The surface this binder covers is mostly helical: a hydrophobic stretch of leucine, valine and phenylalanine, bordered by loops and several arginines. It belongs to a tryptophan 7-halogenase from an unclassified Variovorax.

Target sequence: MEKPSASTIGLASGFVEPLEATSIGQMLEQLRNFERIVTASNGVVSGFLIEGFNEANARCWSGIRDFLRMHYDCPRRDSAFWRDVGALPLPASYAELKQCFQQRTPRLVDVQDYAIHGWQSIFHVINWLFVAAPLGVVQPEAATAELASLPAVSRRRVATRMAELRRSSDLA

Starting minibinder, 63 residues: SRRRFYSAIIIFSFFSGDLSKDELLDVIDEAADEVVKDSKDDENSEPILYVLLVFAERLEEDN

In silico complex, binder last:
Amino acid sequence: MEKPSASTIGLASGFVEPLEATSIGQMLEQLRNFERIVTASNGVVSGFLIEGFNEANARCWSGIRDFLRMHYDCPRRDSAFWRDVGALPLPASYAELKQCFQQRTPRLVDVQDYAIHGWQSIFHVINWLFVAAPLGVVQPEAATAELASLPAVSRRRVATRMAELRRSSDLA
Amino acid sequence: SRRRFYSAIIIFSFFSGDLSKDELLDVIDEAADEVVKDSKDDENSEPILYVLLVFAERLEEDN
């Protein structure tokens, strides 16, 4: 029987398991890319390569910060904590990302700059989708606009699948 | 629960960075099923499902 765990994501006050996995992933990406730089340079690492590594590392941490920030980007105002969070300005990079999600569903181009200089993203674009959709950060109106640019068969498939999911909910 | 679902997806995606398009579509469909399961008779789930399904259609068309 699986034991209850702390909240999965959040500020320093309570999230353990996802932050630990994220921190391990970030460390492994650092090690992988440091090894690649040393190997490619035959052990003679220039200041330019070090600066590129540090820039990529900072971008990776900004992605982690912005991903976590999105978890708190919701309309709750029922406690002093949520009122205080709602009053804080958004980090600039997250605010830009949020504008993208207000216009369309998440795309690789929206999040690719968190992983530069050959680094791999810690978060797949579907991770952003799975957090943004339940929180309403991706608006259904934006999804409608995007669907209108797709073939008509796509609209029929969405409608069909929605009907199937409604029937599954009713029977279960 | 929904929190464990999101946590498992985060951990899974990190360690499975090279998912194929078909695997991504399967994960999205499983997510849609979980939303339905967690939100029985909850009208608030439909906007979430709609966003997921539109994303999946765009993913089909992008490759």

Every structure here is computed, and each mutant's effect is inferred from its modelled interface rather than measured. Each mutant is built on the best design so far, the working design. Target residues are flagged as such, and all others are the binder's.

What's the verdict on Tyr6 to Phe, Ala32 to Ser and Arg58 to Val? Tyr6 (helix 1) grazes target Phe130, and Ala32 (helix 2) meets target Leu165. Arg58 (helix 3) hydrogen-bonds to target Thr105 and Pro106 and forms a salt bridge with target Glu146.

Prediction: much weaker binding, with no reliable placement on the target. Valine cannot make arginine's polar links, a plausible cause, though the other swaps may contribute.

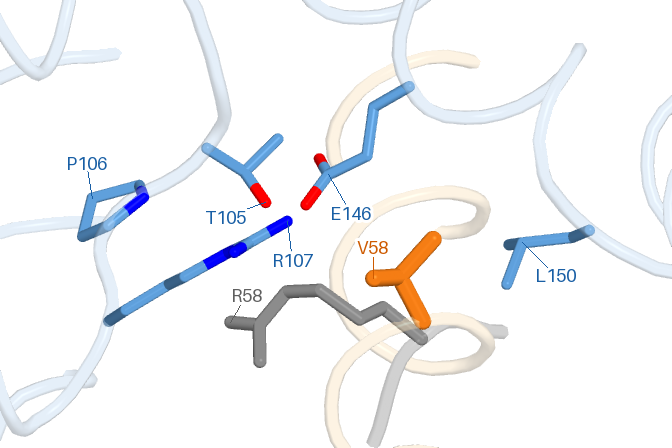
Arg58 to Val, overlaid on the earlier pose near target Thr105 and Glu146, with the old side chain gray, the new orange and target residues blue. Dashes in these pictures mark polar contacts in a single prediction; the text goes by what most predictions agree on, which may be fewer bonds.

What do Ile28 to Val, Tyr50 to Arg, Phe55 to Met and Glu57 to Phe do to binding? Ile28 (helix 2) touches target Phe130. On helix 3, Tyr50 lies against target Ala143, Thr144, Leu147 and Val158, Phe55 against target Leu129, and Glu57 pairs with target Arg157.

Prediction: they impair it severely. The binder shifts, Arg50 keeps only target Thr144, and Phe57 loses the salt bridge. Val28 and Met55 retain their partners, making them less likely culprits.

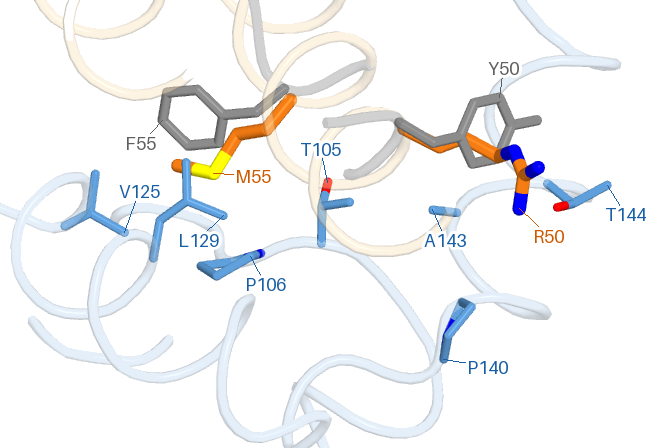
Phe55 to Met and Tyr50 to Arg, with target Leu129 and Thr144.

Would Leu24 to Arg, Lys40 to Leu, Glu57 to Gln and Arg58 to Tyr give a better binder? Leu24 (helix 2) touches target His124 and Ile126, loop residue Lys40 hydrogen-bonds to target Ala172, and the other two form salt bridges.

Prediction: no, a far worse one, without a dependable pose. Losing both neighboring bridges may loosen helix 3.

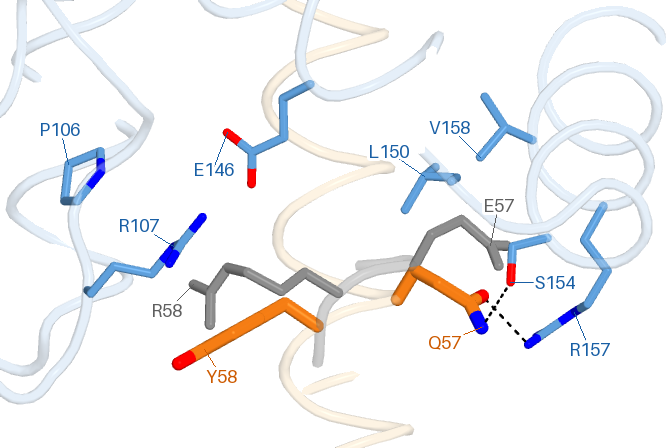
Glu57 to Gln and Arg58 to Tyr, with target Glu146 and Arg157.

Is affinity gained or lost with Leu24 to Ala, Arg58 to Pro and Glu61 to Asp? Leu24 meets target Ile126, Arg58 holds its polar network, and Glu61 (helix 3) skims target Leu150.

Prediction: much is lost, and no convincing pose emerges. Proline removes arginine's links and probably distorts the helix too.

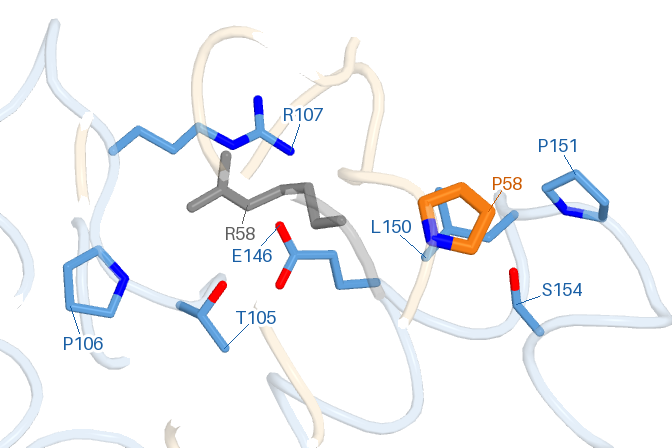
Arg58 to Pro, overlaid on the earlier pose near target Pro106 and Glu146.

Are Ile28 to Asn, Leu49 to Ile and Val54 to Ile favorable? Ile28 rests on target Phe130. On helix 3, Leu49 touches target Met162 and Leu165, and Val54 target Ala143 and Leu147.

Prediction: no, unfavorable. In a shifted pose, Ile54 keeps its partners, but Ile49 loses target Leu165 and polar Asn28 hardly reaches the surface. Thinner hydrophobic packing is a likely reason.

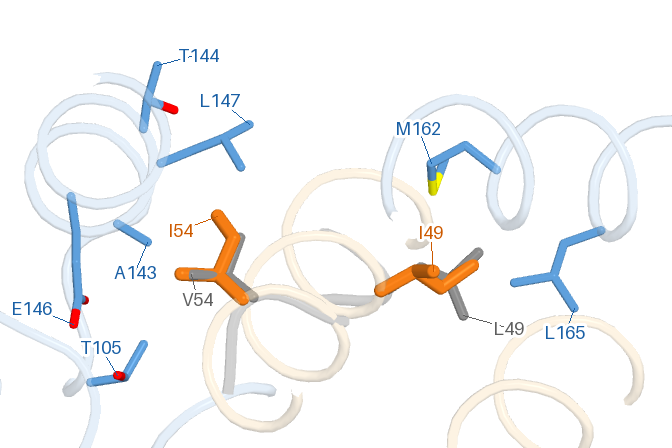
Val54 to Ile and Leu49 to Ile, with target Leu147 and Met162.

Which label fits Ile9 to Met, Ile28 to Met, Ala32 to Gly and Arg58 to Met: beneficial, detrimental or neutral? Ile9 (helix 1) and Ile28 share target Phe130, Ala32 meets target Leu165, and Arg58 bridges to target Glu146.

Prediction: strongly detrimental, with the pose uncertain. Methionine is long but uncharged, so probably cannot stand in for arginine, and glycine may weaken helix 2.

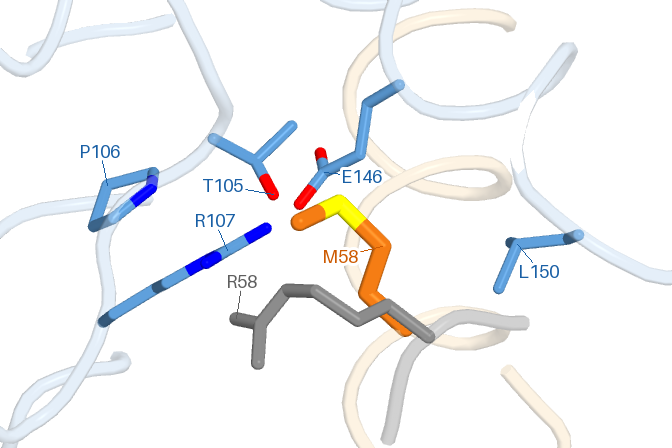
Arg58 to Met, overlaid on the earlier pose near target Thr105 and Glu146.

What's the verdict on Arg2 to Pro, Phe14 to Ala, Asp33 to Ser and Leu49 to Ala? On helix 1, Arg2 has no lasting partner and Phe14 touches target Gly25 and Ile122. Asp33 (helix 2) pairs with target Arg161, and Leu49 meets target Met162 and Leu165.

Prediction: stronger binding, so all four swaps enter the working design. Ala49 keeps target Met162 and Val54 gains target Val158, but several contacts fade, leaving the gain largely unexplained. A smaller residue 49 may let helix 3 settle better.

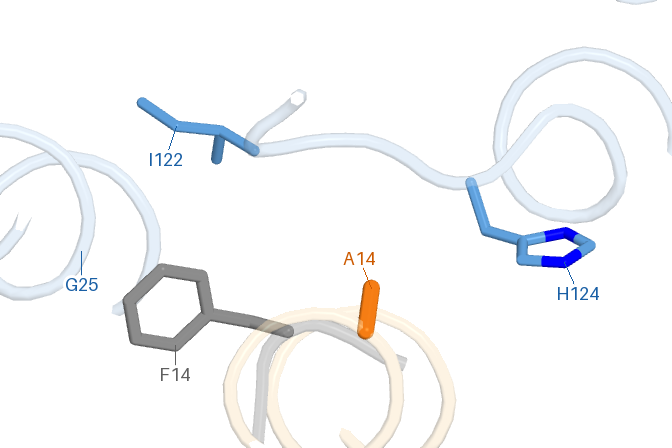
Phe14 to Ala, with target Gly25, Ile122 and His124.

How do Arg3 to Leu, Asp29 to Asn and Phe55 to Tyr affect binding? Arg3 (helix 1) brushes target Phe130, Asp29 (helix 2) pairs with target Arg161, and Phe55 sits among target Pro106, Ile126 and Leu129.

Prediction: they leave it about unchanged and are not kept. Leu3 packs against target Phe130 and Pro134, perhaps offsetting the lost salt bridge, while Tyr55 retains most of the ring's contacts.

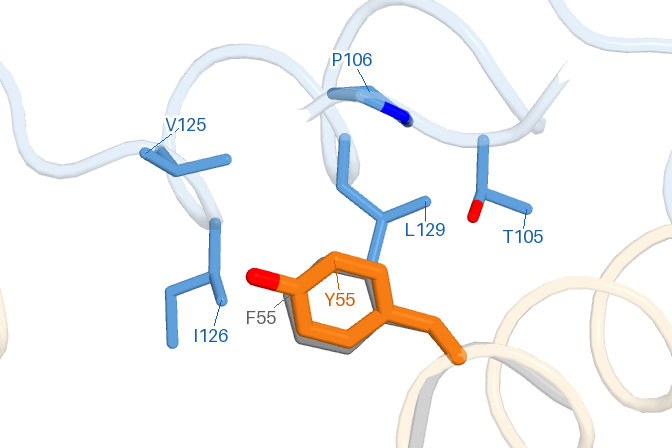
Phe55 to Tyr, with target Pro106, Ile126 and Leu129.

Would Ile28 to Glu, Asp29 to Glu, Val36 to Ile and Ala49 to Leu improve the binder? These residues touch target Ile126, Arg161, Leu165 and Met162 respectively, the first three from helix 2.

Prediction: no, it is far worse and cannot be placed reliably. A charge at 28 beside hydrophobic surface and renewed bulk at 49 are both suspects.

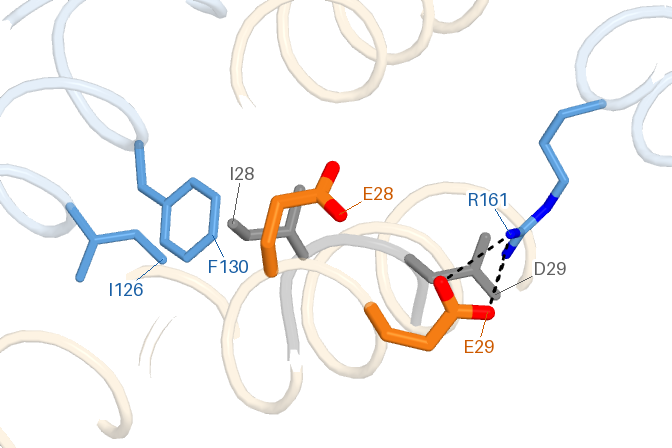
Ile28 to Glu and Asp29 to Glu, with target Ile126, Phe130 and Arg161.

Does affinity rise or fall with Phe15 to Asn, Ala49 to Lys and Phe55 to Thr? Phe15 (helix 1) has no regular partner, Ala49 touches target Met162, and Phe55 fills its largely hydrophobic site.

Prediction: it falls sharply. Lys49 adds target Leu165, but Thr55 loses target Pro106, Val125 and Ile126, suggesting that threonine is too small.

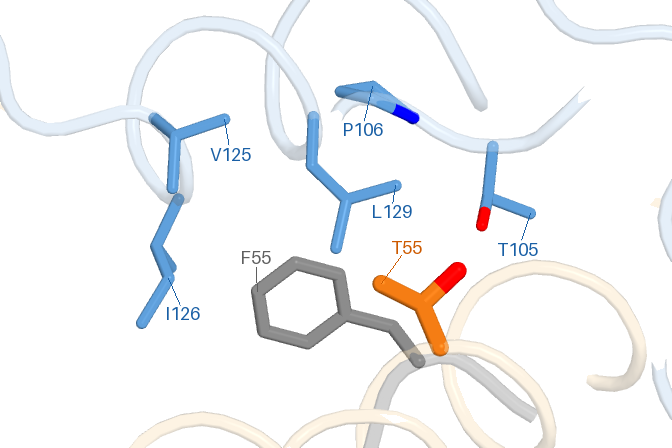
Phe55 to Thr, with target Pro106, Val125 and Ile126.

Do Ile10 to Tyr, Phe15 to Leu and Asp29 to Arg favor binding? Ile10 (helix 1) touches target Ile126 and Asn127, Phe15 is unengaged, and Asp29 pairs with target Arg161.

Prediction: neutral, so the working design stands. Tyr10 reaches target Pro18 and Phe67 and hydrogen-bonds to target His71. Arg29 faces a like charge, suggesting that the old bridge is dispensable or compensated.

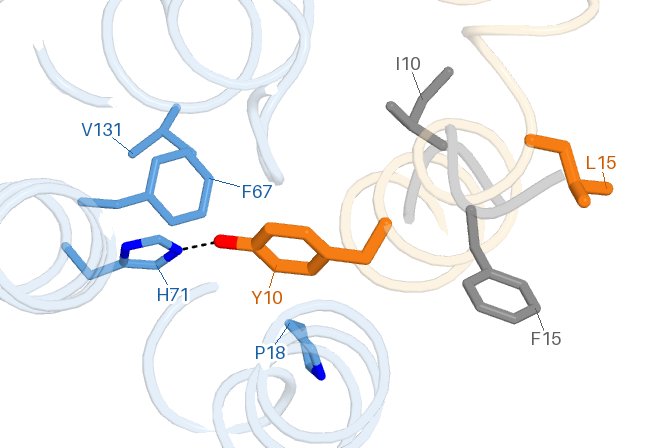
Ile10 to Tyr and Phe15 to Leu near target Phe67 and His71, with the old binder overlaid on the new pose.

Are Phe15 to Trp, Leu24 to Phe, Asp29 to Val and Ala49 to Leu beneficial, detrimental or neutral? Phe15 lacks a partner, while the others meet target Ile126, Arg161 and Met162 respectively.

Prediction: highly detrimental. Phe24 and Leu49 keep their partners, Val29 disengages, and Val54 loses target Val158. That last contact arrived along with Ala49, hinting that bulk there unseats helix 3.

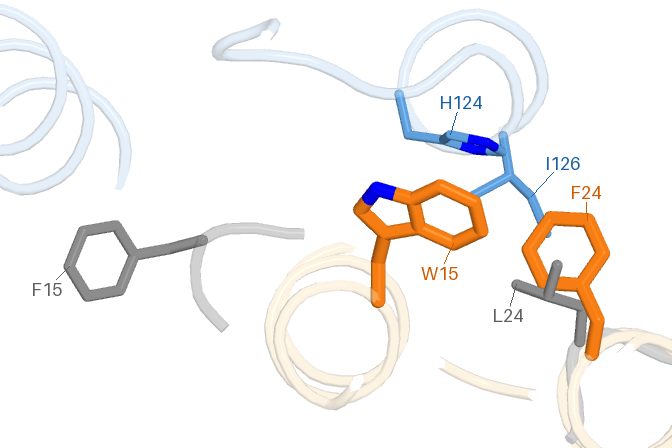
Phe15 to Trp and Leu24 to Phe, with target His124 and Ile126 and the old binder overlaid on the new pose.

Would Ile10 to Gln, Lys40 to Pro and Ile48 to Thr make a better binder? Ile10 touches target Ile126 and Asn127, Lys40 now only grazes target Ser169 and Ala172, and Ile48 (helix 3) meets target Ala133 and Pro134.

Prediction: yes, and all three join the working design. The pose moves, Gln10 disengages, Thr48 keeps its partners and Tyr50 gains target Met162. Proline may stiffen the loop, but no single swap can take the credit.

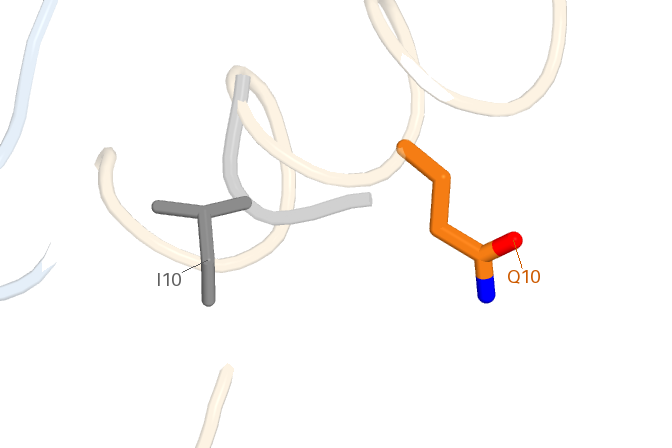
Ile10 to Gln, with the old binder overlaid on the new pose and no target residue close enough to draw.

What's the verdict on Phe5 to Ile, Ala32 to Ile and Arg58 to Val? Phe5 (helix 1) is unengaged, Ala32 skims target Leu165, and Arg58 retains its polar network.

Prediction: weaker binding. In a shifted pose, the new isoleucines reach target Phe130 and Leu165, but Val58 merely rests against target Glu146. The lost polar links probably outweigh the added packing.

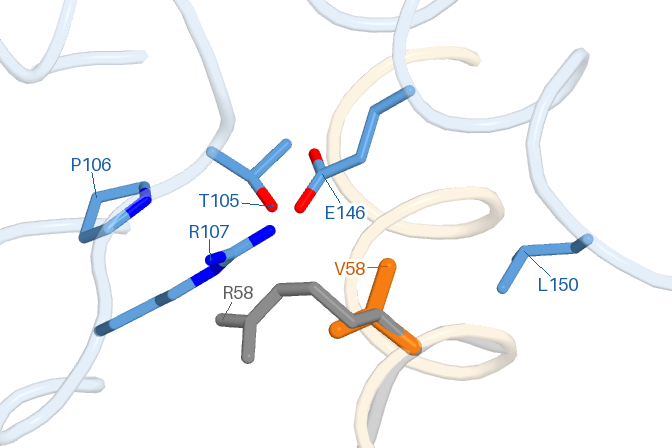
Arg58 to Val, with target Thr105, Pro106 and Glu146.

What do Tyr6 to Ile, Val51 to Ile and Glu60 to Arg do to binding? Tyr6 now lacks a partner. On helix 3, Val51 touches target Ala133 and Val138, and Glu60 brushes target Arg157.

Prediction: little changes, and none is kept. The binder shifts, Ile6 reaches target Phe130 and Ile51 adds target Gln139 and Pro140. Repulsion between Arg60 and target Arg157 may cancel any benefit.

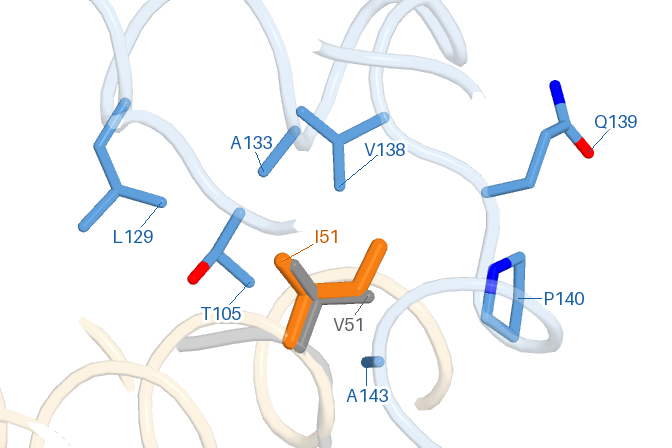
Val51 to Ile, with target Ala133, Val138 and Pro140.

Would Arg4 to Lys, Ala49 to Glu, Leu53 to Met and Phe55 to Tyr be an improvement? Arg4 (helix 1) is unengaged, Ala49 and Leu53 (helix 3) share target Met162, and Phe55 meets target Leu129.

Prediction: no, a worse binder. The pose moves, Glu49 takes over Glu46's salt bridge to target Arg166, and Met53 trades target Val158 for Leu165. Tyr55 keeps its site, so the cost more likely lies at 49 or 53.

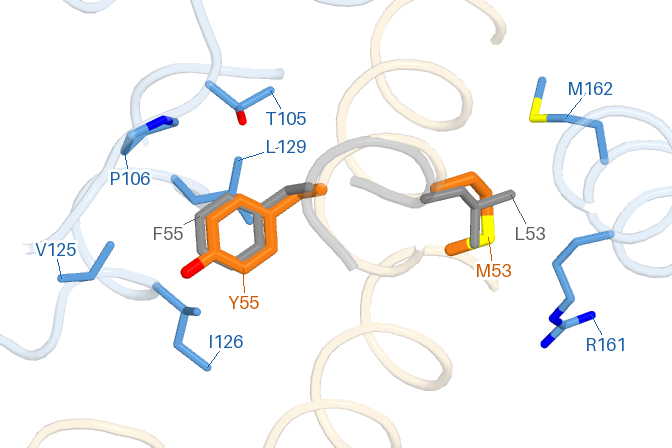
Phe55 to Tyr and Leu53 to Met, with target Leu129, Arg161 and Met162.

Is affinity gained or lost with Arg3 to Tyr, Gly17 to Asn and Asp62 to Glu? Neither Arg3 nor the other two, both in loops, has a lasting target contact.

Prediction: neither, and the swaps are dropped. The pose shifts and Asn17 grazes target His124, but these positions seem too peripheral to matter much.

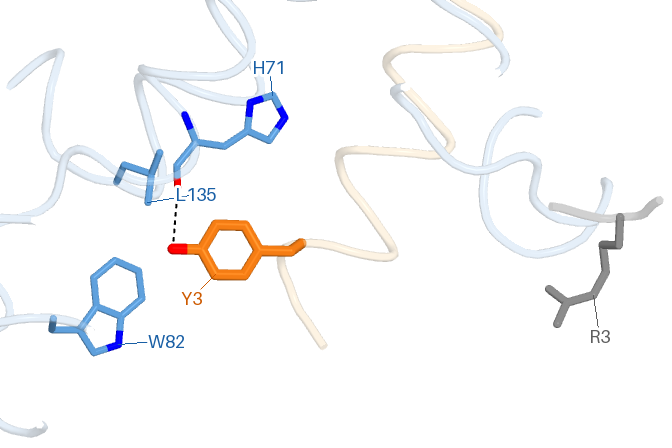
Arg3 to Tyr near target His71, Trp82 and Leu135, with the old binder overlaid on the new pose.

The best design overall carries Arg2 to Pro, Ile10 to Gln, Phe14 to Ala, Asp33 to Ser, Lys40 to Pro, Ile48 to Thr and Leu49 to Ala. It has a confidently modelled interface and is predicted to bind better than the start.

Final sequence: SPRRFYSAIQIFSAFSGDLSKDELLDVIDEAASEVVKDSPDDENSEPTAYVLLVFAERLEEDN

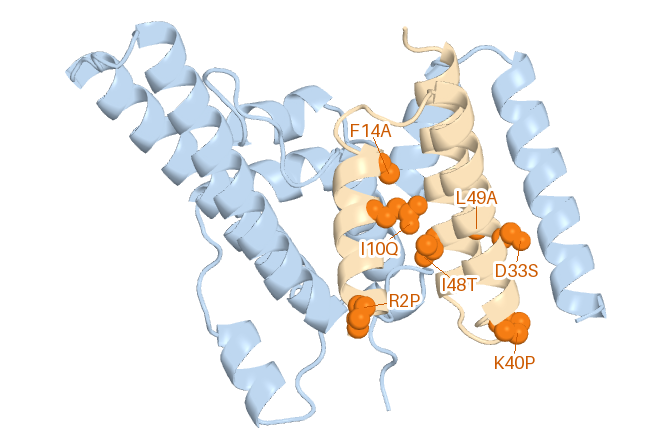
The final complex, with the target pale blue, the binder pale orange and changed side chains as orange spheres.

Because swaps always came in groups, the lessons for single positions are inferences. The predictions favor an interface carried by helix 3: aromatic rings at 50 and 55, aliphatic side chains from 51 to 54, and a small alanine at 49. Around these, Glu46, Glu57 and Arg58 pair with target Arg166, Arg157 and Glu146. Helix 2 adds hydrophobic support through Val27, Ile28 and Ala31 against target Phe130, while helix 1 and Asp29 look more adaptable.

They disfavor replacing Arg58, Ile28 or Leu24, enlarging Ala49, removing the ring at 50 or 55, and giving up the charge at 57. Every mutant that did any of these was predicted to bind worse.